The target is a PUB domain-containing protein from Pentapetalae.

Target sequence: MERERGFTDDDAKVKRAFQTLLTYVGNVVRNPAEEKFRKIRLSNQSFHERVGALQGGIEFLELCGFEKIEGGEFLLIPRDKVDMAVLNSAGAELDSAIKNPFFGVL

Starting minibinder sequence: EEEEEEEEEERLAAWLIVLAIRLFRKVFERRKDPDAFESRLNFLQYFARRFLKSPELLRRVEERLDEAYAEIERIRREREAAAQ

In silico complex, binder last:
Amino acid sequence: MERERGFTDDDAKVKRAFQTLLTYVGNVVRNPAEEKFRKIRLSNQSFHERVGALQGGIEFLELCGFEKIEGGEFLLIPRDKVDMAVLNSAGAELDSAIKNPFFGVL
Amino acid sequence: EEEEEEEEEERLAAWLIVLAIRLFRKVFERRKDPDAFESRLNFLQYFARRFLKSPELLRRVEERLDEAYAEIERIRREREAAAQ
């Protein structure tokens, strides 16, 4: 009964989602003035497959400050609503979850 | 097979809710803003009840929410005591 990396496919899929979320959050943290990192097209295939099709992924980004715009075609953090403390803390929690092989014990 | 994928998706949602509780606790405790923290917890409770169908996952997530709500109440009581 080992919870090794690669031993449980469920954990691997969750970690992949966390890694993708961390990428989006980290892009904003590193470049908060760049709209291209604050804006996500929801129909983008890579985003959909890794985050958008999973329960809670879009909602987590909304909790980080992303808002649905243009009839739900995009998520956007408006420049004046970027909260670096929320984004940095979200990145830290995602990074910790990715690195902890026993994460998932609620 | 569909049931296994739904449980996996619910596990992801449950973990994201717990991560959100943790990040908001860090941010809003440092800001000393229990009202903003509570607003985020109210949304997370709504989300958990809407999306988590597993009674065990919902129970575990609600335990984490209750702990966070208790922290908010403690901060408010400390403010009330200091004003006396």

All structures and outcomes here are computed, not measured, with each effect drawn from a comparison of predicted interfaces.

## Trial 1: R31Q

The predicted effect of R31Q on binding is strongly negative. Arg31, on the binder's first helix, forms a salt bridge with target Asp83, whereas glutamine only grazes that residue. Binder Leu23 and Val27 also lose contacts. Glutamine is shorter and uncharged, so the lost charge pair is a likely cause. The starting design remains the parent sequence.

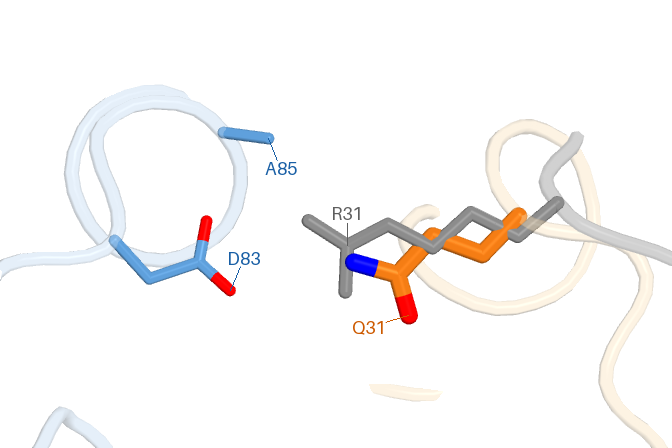
R31Q beside target Asp83 and Ala85, with the old side chain in gray, the new one in orange and target residues in blue. These views use one predicted model apiece and draw its polar contacts as dashes; the description keeps to bonds found in a majority of the models.

## Trial 2: W15R

This trial tries W15R; binding to the target drops sharply, per the model. Trp15, on the first helix, lies against target Val14, Phe18, Phe103, Gly104 and Leu106. Arginine keeps only the Val14 contact. A charged group is probably a poor match for this largely nonpolar patch, and Trp15 stays.

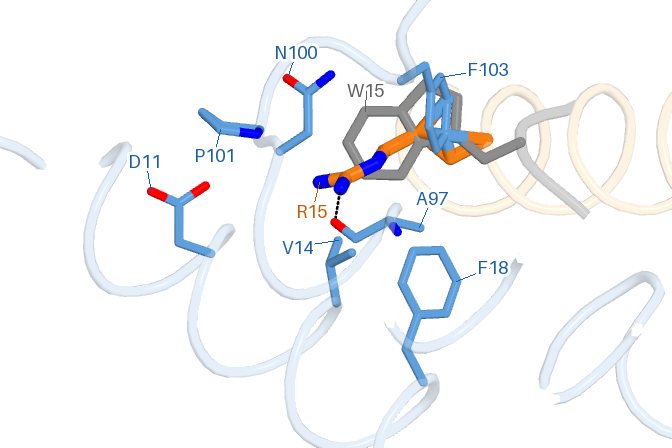
W15R with target residues including Val14, Phe18 and Phe103.

## Trial 3: R64P

Predicted binding with R64P worsens greatly. Arg64, on the third helix, donates a hydrogen bond to the backbone of target Leu106, while proline makes no lasting contact. Proline also lacks the amide hydrogen that a helix relies on, so a disturbed helix may matter more than the lost bond. The change is discarded.

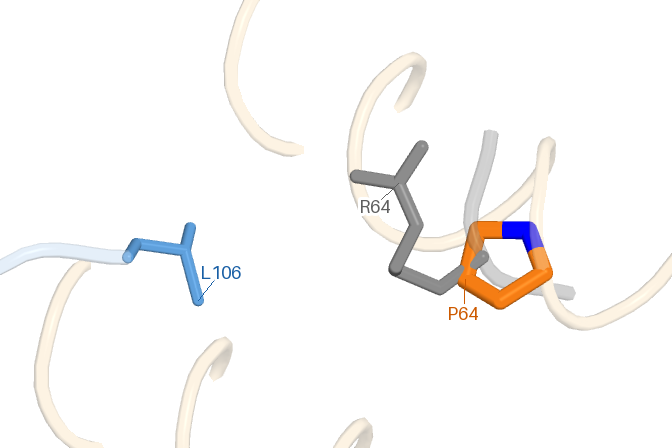
R64P near target Leu106.

## Trial 4: L44V

Per the model, binding after L44V moves neither clearly up nor down relative to the parent sequence. Leu44, on the second helix, only brushes target Leu63, and valine settles against it. Elsewhere, some new packing appears while hydrogen bonds to target Ser89 and Leu106 disappear. These shifts may offset one another, and Leu44 is kept.

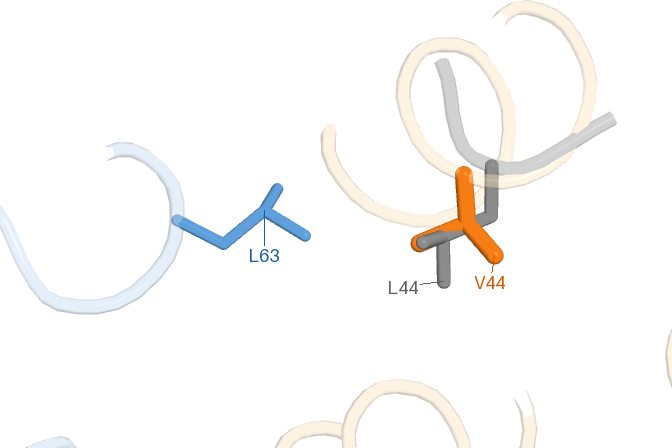
L44V beside target Leu63.

## Trial 5: L12R+L16A

Note that L12R+L16A is expected to weaken the complex severely. In the parent sequence, these first-helix leucines cover a hydrophobic surface: Leu12 meets target Val14, Ala17, Phe18 and Leu54, and Leu16 meets target Phe18, Leu21, Gly56 and Phe60. The changed binder cannot be placed reliably on the target. Burying a charge and opening a cavity could both hurt, but their effects cannot be separated here. Both leucines stay.

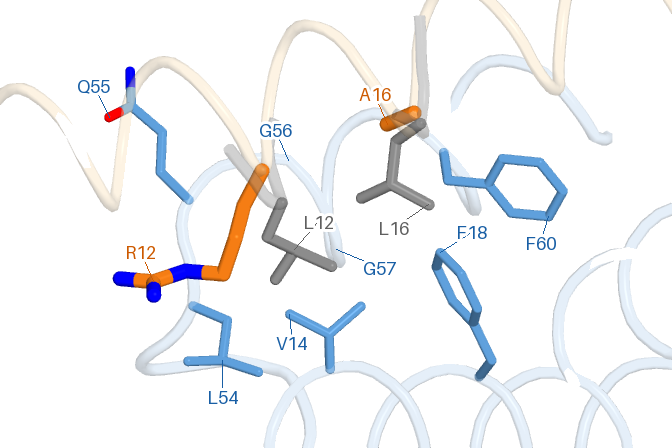
L12R+L16A with target residues including Val14, Phe18, Leu54 and Phe60.

## Trial 6: F47V

The computed effect of F47V on binding is positive. Phe47, on the second helix, rests on target Gly56 and Glu59, and valine retains only Glu59. Binder Phe24, Lys26 and Phe51 gain contacts with target Val86, Ser89 and Gln55, respectively, although binder Leu23 and Val27 each give one up. A smaller side chain may let the neighboring helices sit more comfortably on the target. F47V becomes part of the parent sequence.

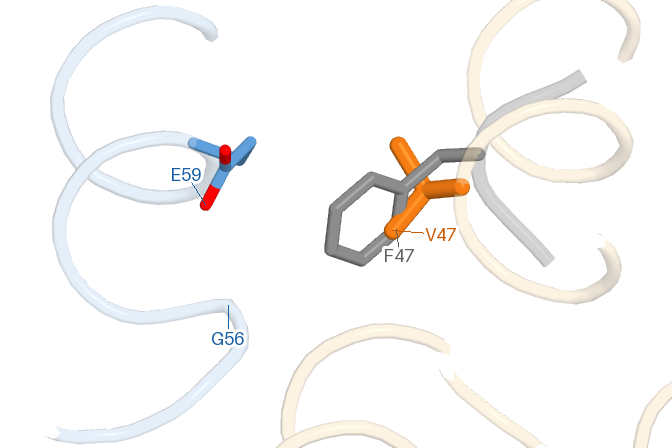
F47V beside target Gly56 and Glu59.

## Trial 7: E9D+L16R

With E9D+L16R, binding to the target falls steeply, per the model. On the first helix, Glu9 hardly reaches target Gln55, whereas Leu16 sits against target Phe18, Gly56 and Phe60. No dependable bound arrangement emerges for the variant. Arginine forced between aromatic rings is the likelier culprit, though neither change is tested alone. Neither is kept.

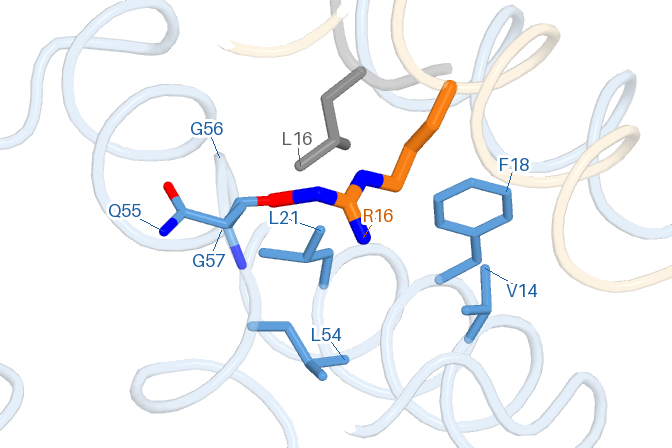
L16R with target residues including Phe18, Leu21 and Gly56.

## Trial 8: L23V

Modelled binding with L23V worsens. Leu23, on the first helix, contacts target Phe60, Ser89 and Ala90, linking two target helices. Valine keeps Ser89 and Ala90 and adds target Glu93, but loses Phe60. It seems too short to span the groove, so leucine stays.

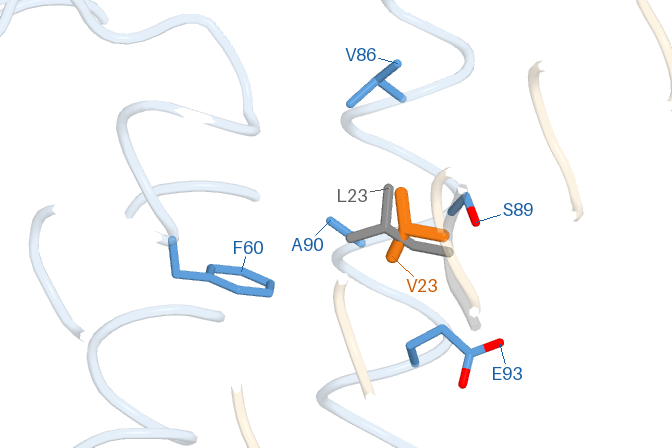
L23V with target Phe60, Val86, Ser89, Ala90 and Glu93.

## Trial 9: W15A+R31E

Per the model, W15A+R31E moves binding far below that of the parent sequence. Binder Trp15 lies against target Phe18 and Phe103, while alanine only skims the area. At binder position 31, glutamate replaces the salt bridge to target Asp83 with a close pair of negative charges. Lost packing and repulsion may both contribute, and both changes are dropped.

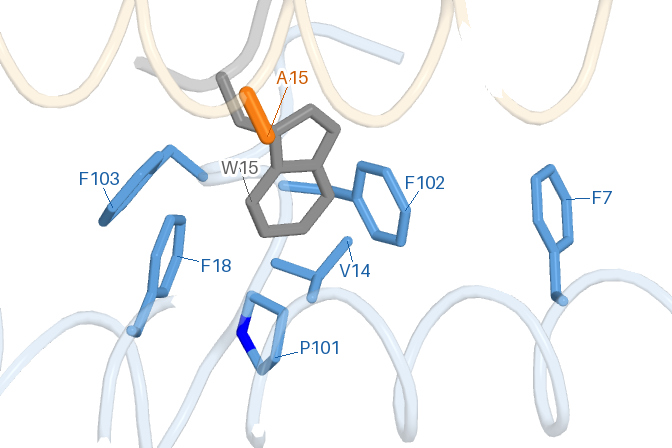
W15A with target residues including Val14, Phe18, Phe102 and Phe103.

## Trial 10: K26R

Note that K26R is expected to weaken the complex. Lys26, on the first helix, touches target Ser89 and forms a salt bridge with target Glu93. Arginine keeps that bridge and leans on Glu93 instead of Ser89, while binder Trp15 and Leu16 gain contacts. The contacts do not readily explain the decline. Lys26 stays.

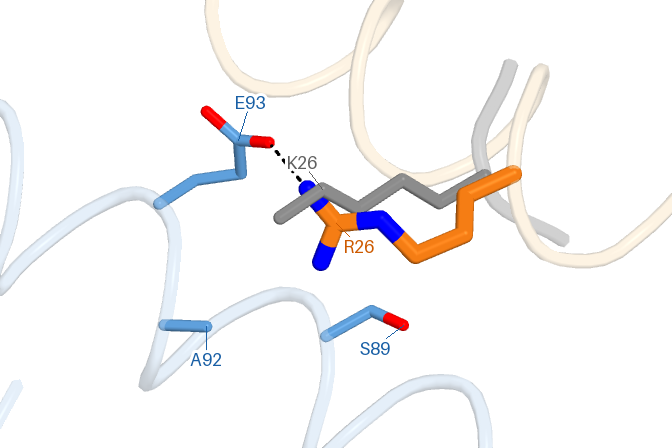
K26R beside target Ser89, Ala92 and Glu93.

## Trial 11: F43M

The predicted effect of F43M on binding is strongly negative. Phe43, on the second helix, presses against target Leu63, and methionine finds no stable contact. Both side chains are hydrophobic, which suggests that the broad, rigid phenyl ring supplies a fit that a flexible chain cannot. The parent sequence is unchanged.

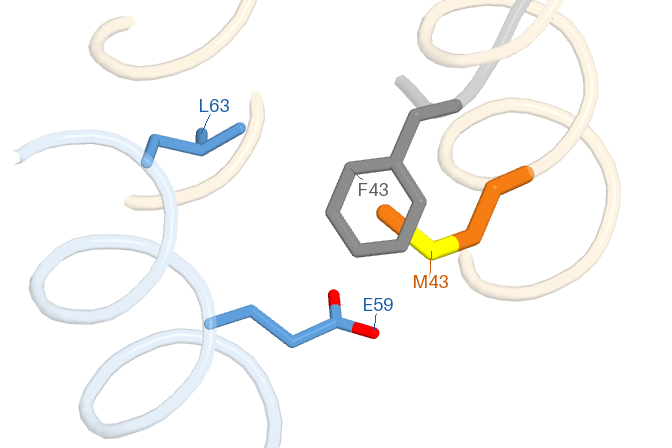
F43M near target Glu59 and Leu63.

## Trial 12: L16Q+A20R

This trial tries L16Q+A20R; binding to the target drops sharply, per the model. Leu16 and Ala20 lie a turn apart on the first helix, and both touch target Phe60. With the changes, the binder's placement becomes uncertain. A polar amide and a bulky charged group probably suit this hydrophobic surface poorly, although the share of each is unknown. The pair is discarded.

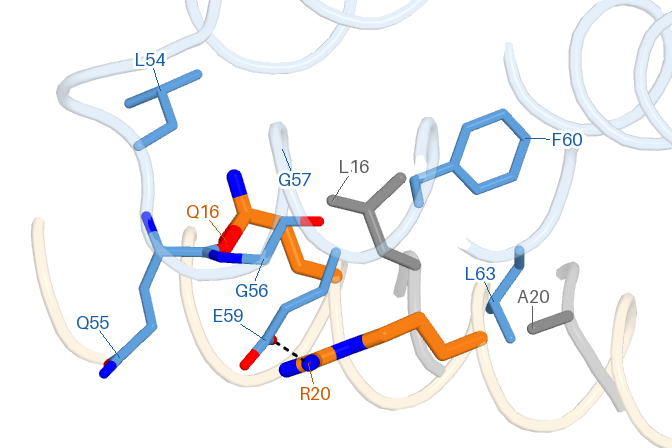
L16Q+A20R with target residues including Gly56, Phe60 and Leu63.

## Trial 13: A20G+F24V

Predicted binding with A20G+F24V improves. Both changes shrink first-helix residues. Ala20 rests on target Phe60, which glycine only brushes. Phe24 contacts target Leu63 and Val86, and valine keeps just Leu63.

The gains appear elsewhere: binder Leu23 reaches target Leu63, binder Trp15 meets target Leu106, and binder Arg22 forms a salt bridge with target Glu93, although binder Lys26 eases away from target Ser89. Less bulk may allow the helix to seat more closely, but neither change can take the credit alone. Both join F47V in the parent sequence.

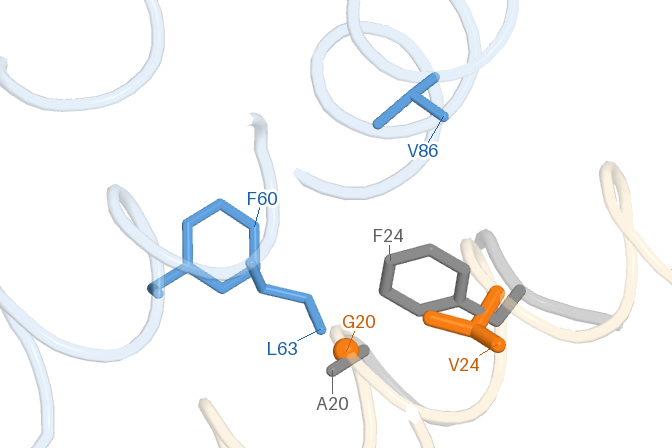
A20G+F24V with target Phe60, Leu63 and Val86.

## Trial 14: F43H

Per the model, binding after F43H moves steeply downward. In the current parent sequence, binder Phe43 lies against target Glu59, Glu62 and Leu63. Histidine makes only glancing contact with them, and binder Leu23 loses its hold on target Leu63. The smaller, more polar ring probably cannot reproduce the phenyl ring's fit, much as with methionine. Phe43 stays.

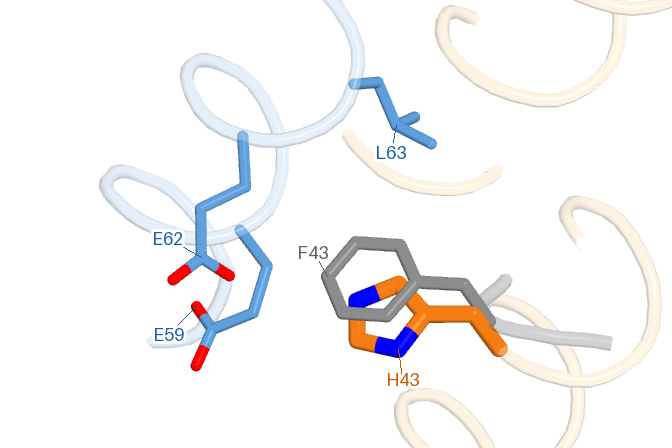
F43H beside target Glu59, Glu62 and Leu63.

## Trial 15: L12I+R31D

Note that L12I+R31D is expected to weaken the complex greatly. At binder position 12, isoleucine keeps target Val14 and Leu54 but loses Phe18. At position 31, aspartate gives up the salt bridge to target Asp83 and makes no consistent contact. The result agrees with the earlier losses of Arg31, though isoleucine's different branching may add to the cost. Neither change is kept.

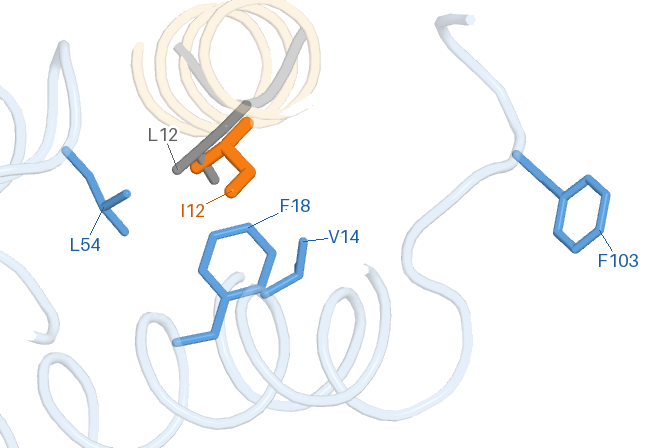
L12I with target Val14, Phe18, Leu54 and Phe103.

## Trial 16: W15Q+K26R

The computed effect of W15Q+K26R on binding is roughly neutral. Binder Trp15 now contacts target Phe103 and Leu106, and glutamine trades these for Val14 and Val105. Binder Lys26 has little contact in this parent, whereas arginine meets target Ser89 and pairs with Glu93. One change may compensate for the other, or both may matter little in this setting. The parent sequence stands.

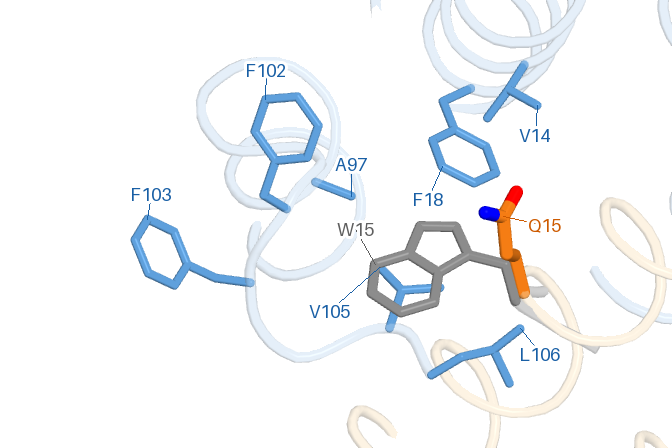
W15Q with target residues including Val14, Phe103, Val105 and Leu106.

## Trial 17: R64H

With R64H, binding to the target holds about steady, per the model. Binder Arg64 has no persistent target contact in this parent, and histidine has none either. This tolerance fits the idea that proline hurt by disturbing the helix, although the parent differs between the two trials. Arg64 is retained.

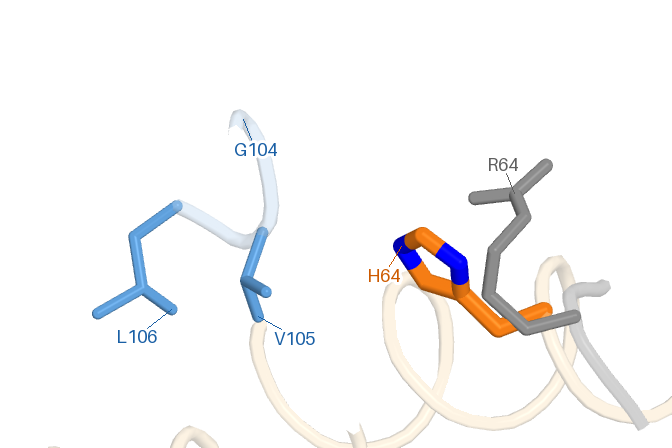
R64H near target Gly104, Val105 and Leu106.

## Trial 18: W15Q+R64H

Predicted binding with W15Q+R64H roughly holds. Binder Gln15 keeps target Leu106 but loses Phe103, and binder His64 just grazes the target's tail. Binder Val18 and Leu19 both pick up target Val105, perhaps making up for the missing ring. Since R64H alone is about neutral, glutamine appears tolerable at position 15 in this parent. Neither change is carried forward.

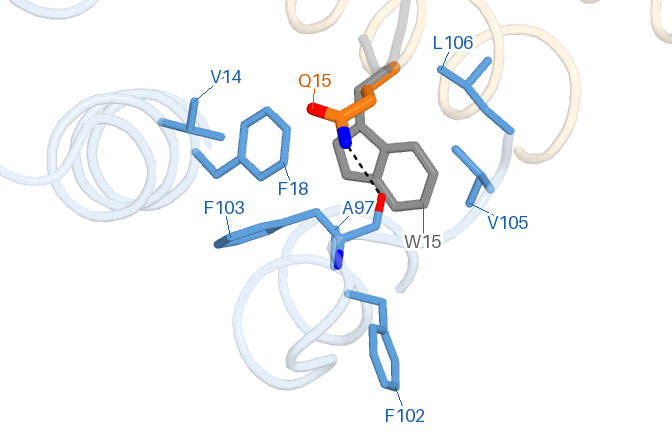
W15Q with target residues including Phe18, Phe103, Val105 and Leu106.

## The resulting design

The best design overall is A20G+F24V+F47V, reached in trial 13. It is predicted to bind far better than the starting design, and its interface is modelled with confidence.

Final sequence: EEEEEEEEEERLAAWLIVLGIRLVRKVFERRKDPDAFESRLNFLQYVARRFLKSPELLRRVEERLDEAYAEIERIRREREAAAQ

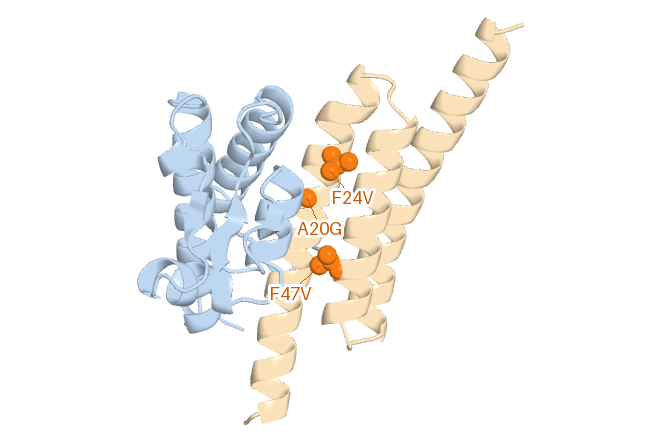
The whole final complex, with the target in pale blue, the binder in pale orange and the side chains that differ from the start as orange spheres.

## What this target wants

The predictions favor a hydrophobic stripe along the binder's first helix. Leu12 and Leu16 cover the surface around target Phe18, and Leu23 has the length to reach from target Phe60 to Ser89 and Ala90. Every variant that puts a charge at binder position 12, 16 or 20 fares far worse, though each carries a second change. Further along, the predictions favor Arg31 opposite target Asp83 and, on the second helix, Phe43 against target Leu63.

Between these anchors, smaller residues are favored: valine at binder position 47, and glycine at 20 together with valine at 24. Position 15 accepts tryptophan or, in the later parent, apparently glutamine, while arginine is costly in the starting design.

The predictions argue against shortening binder Leu23, replacing Phe43 with methionine or histidine, removing the positive charge at position 31, and placing proline in the third helix at position 64.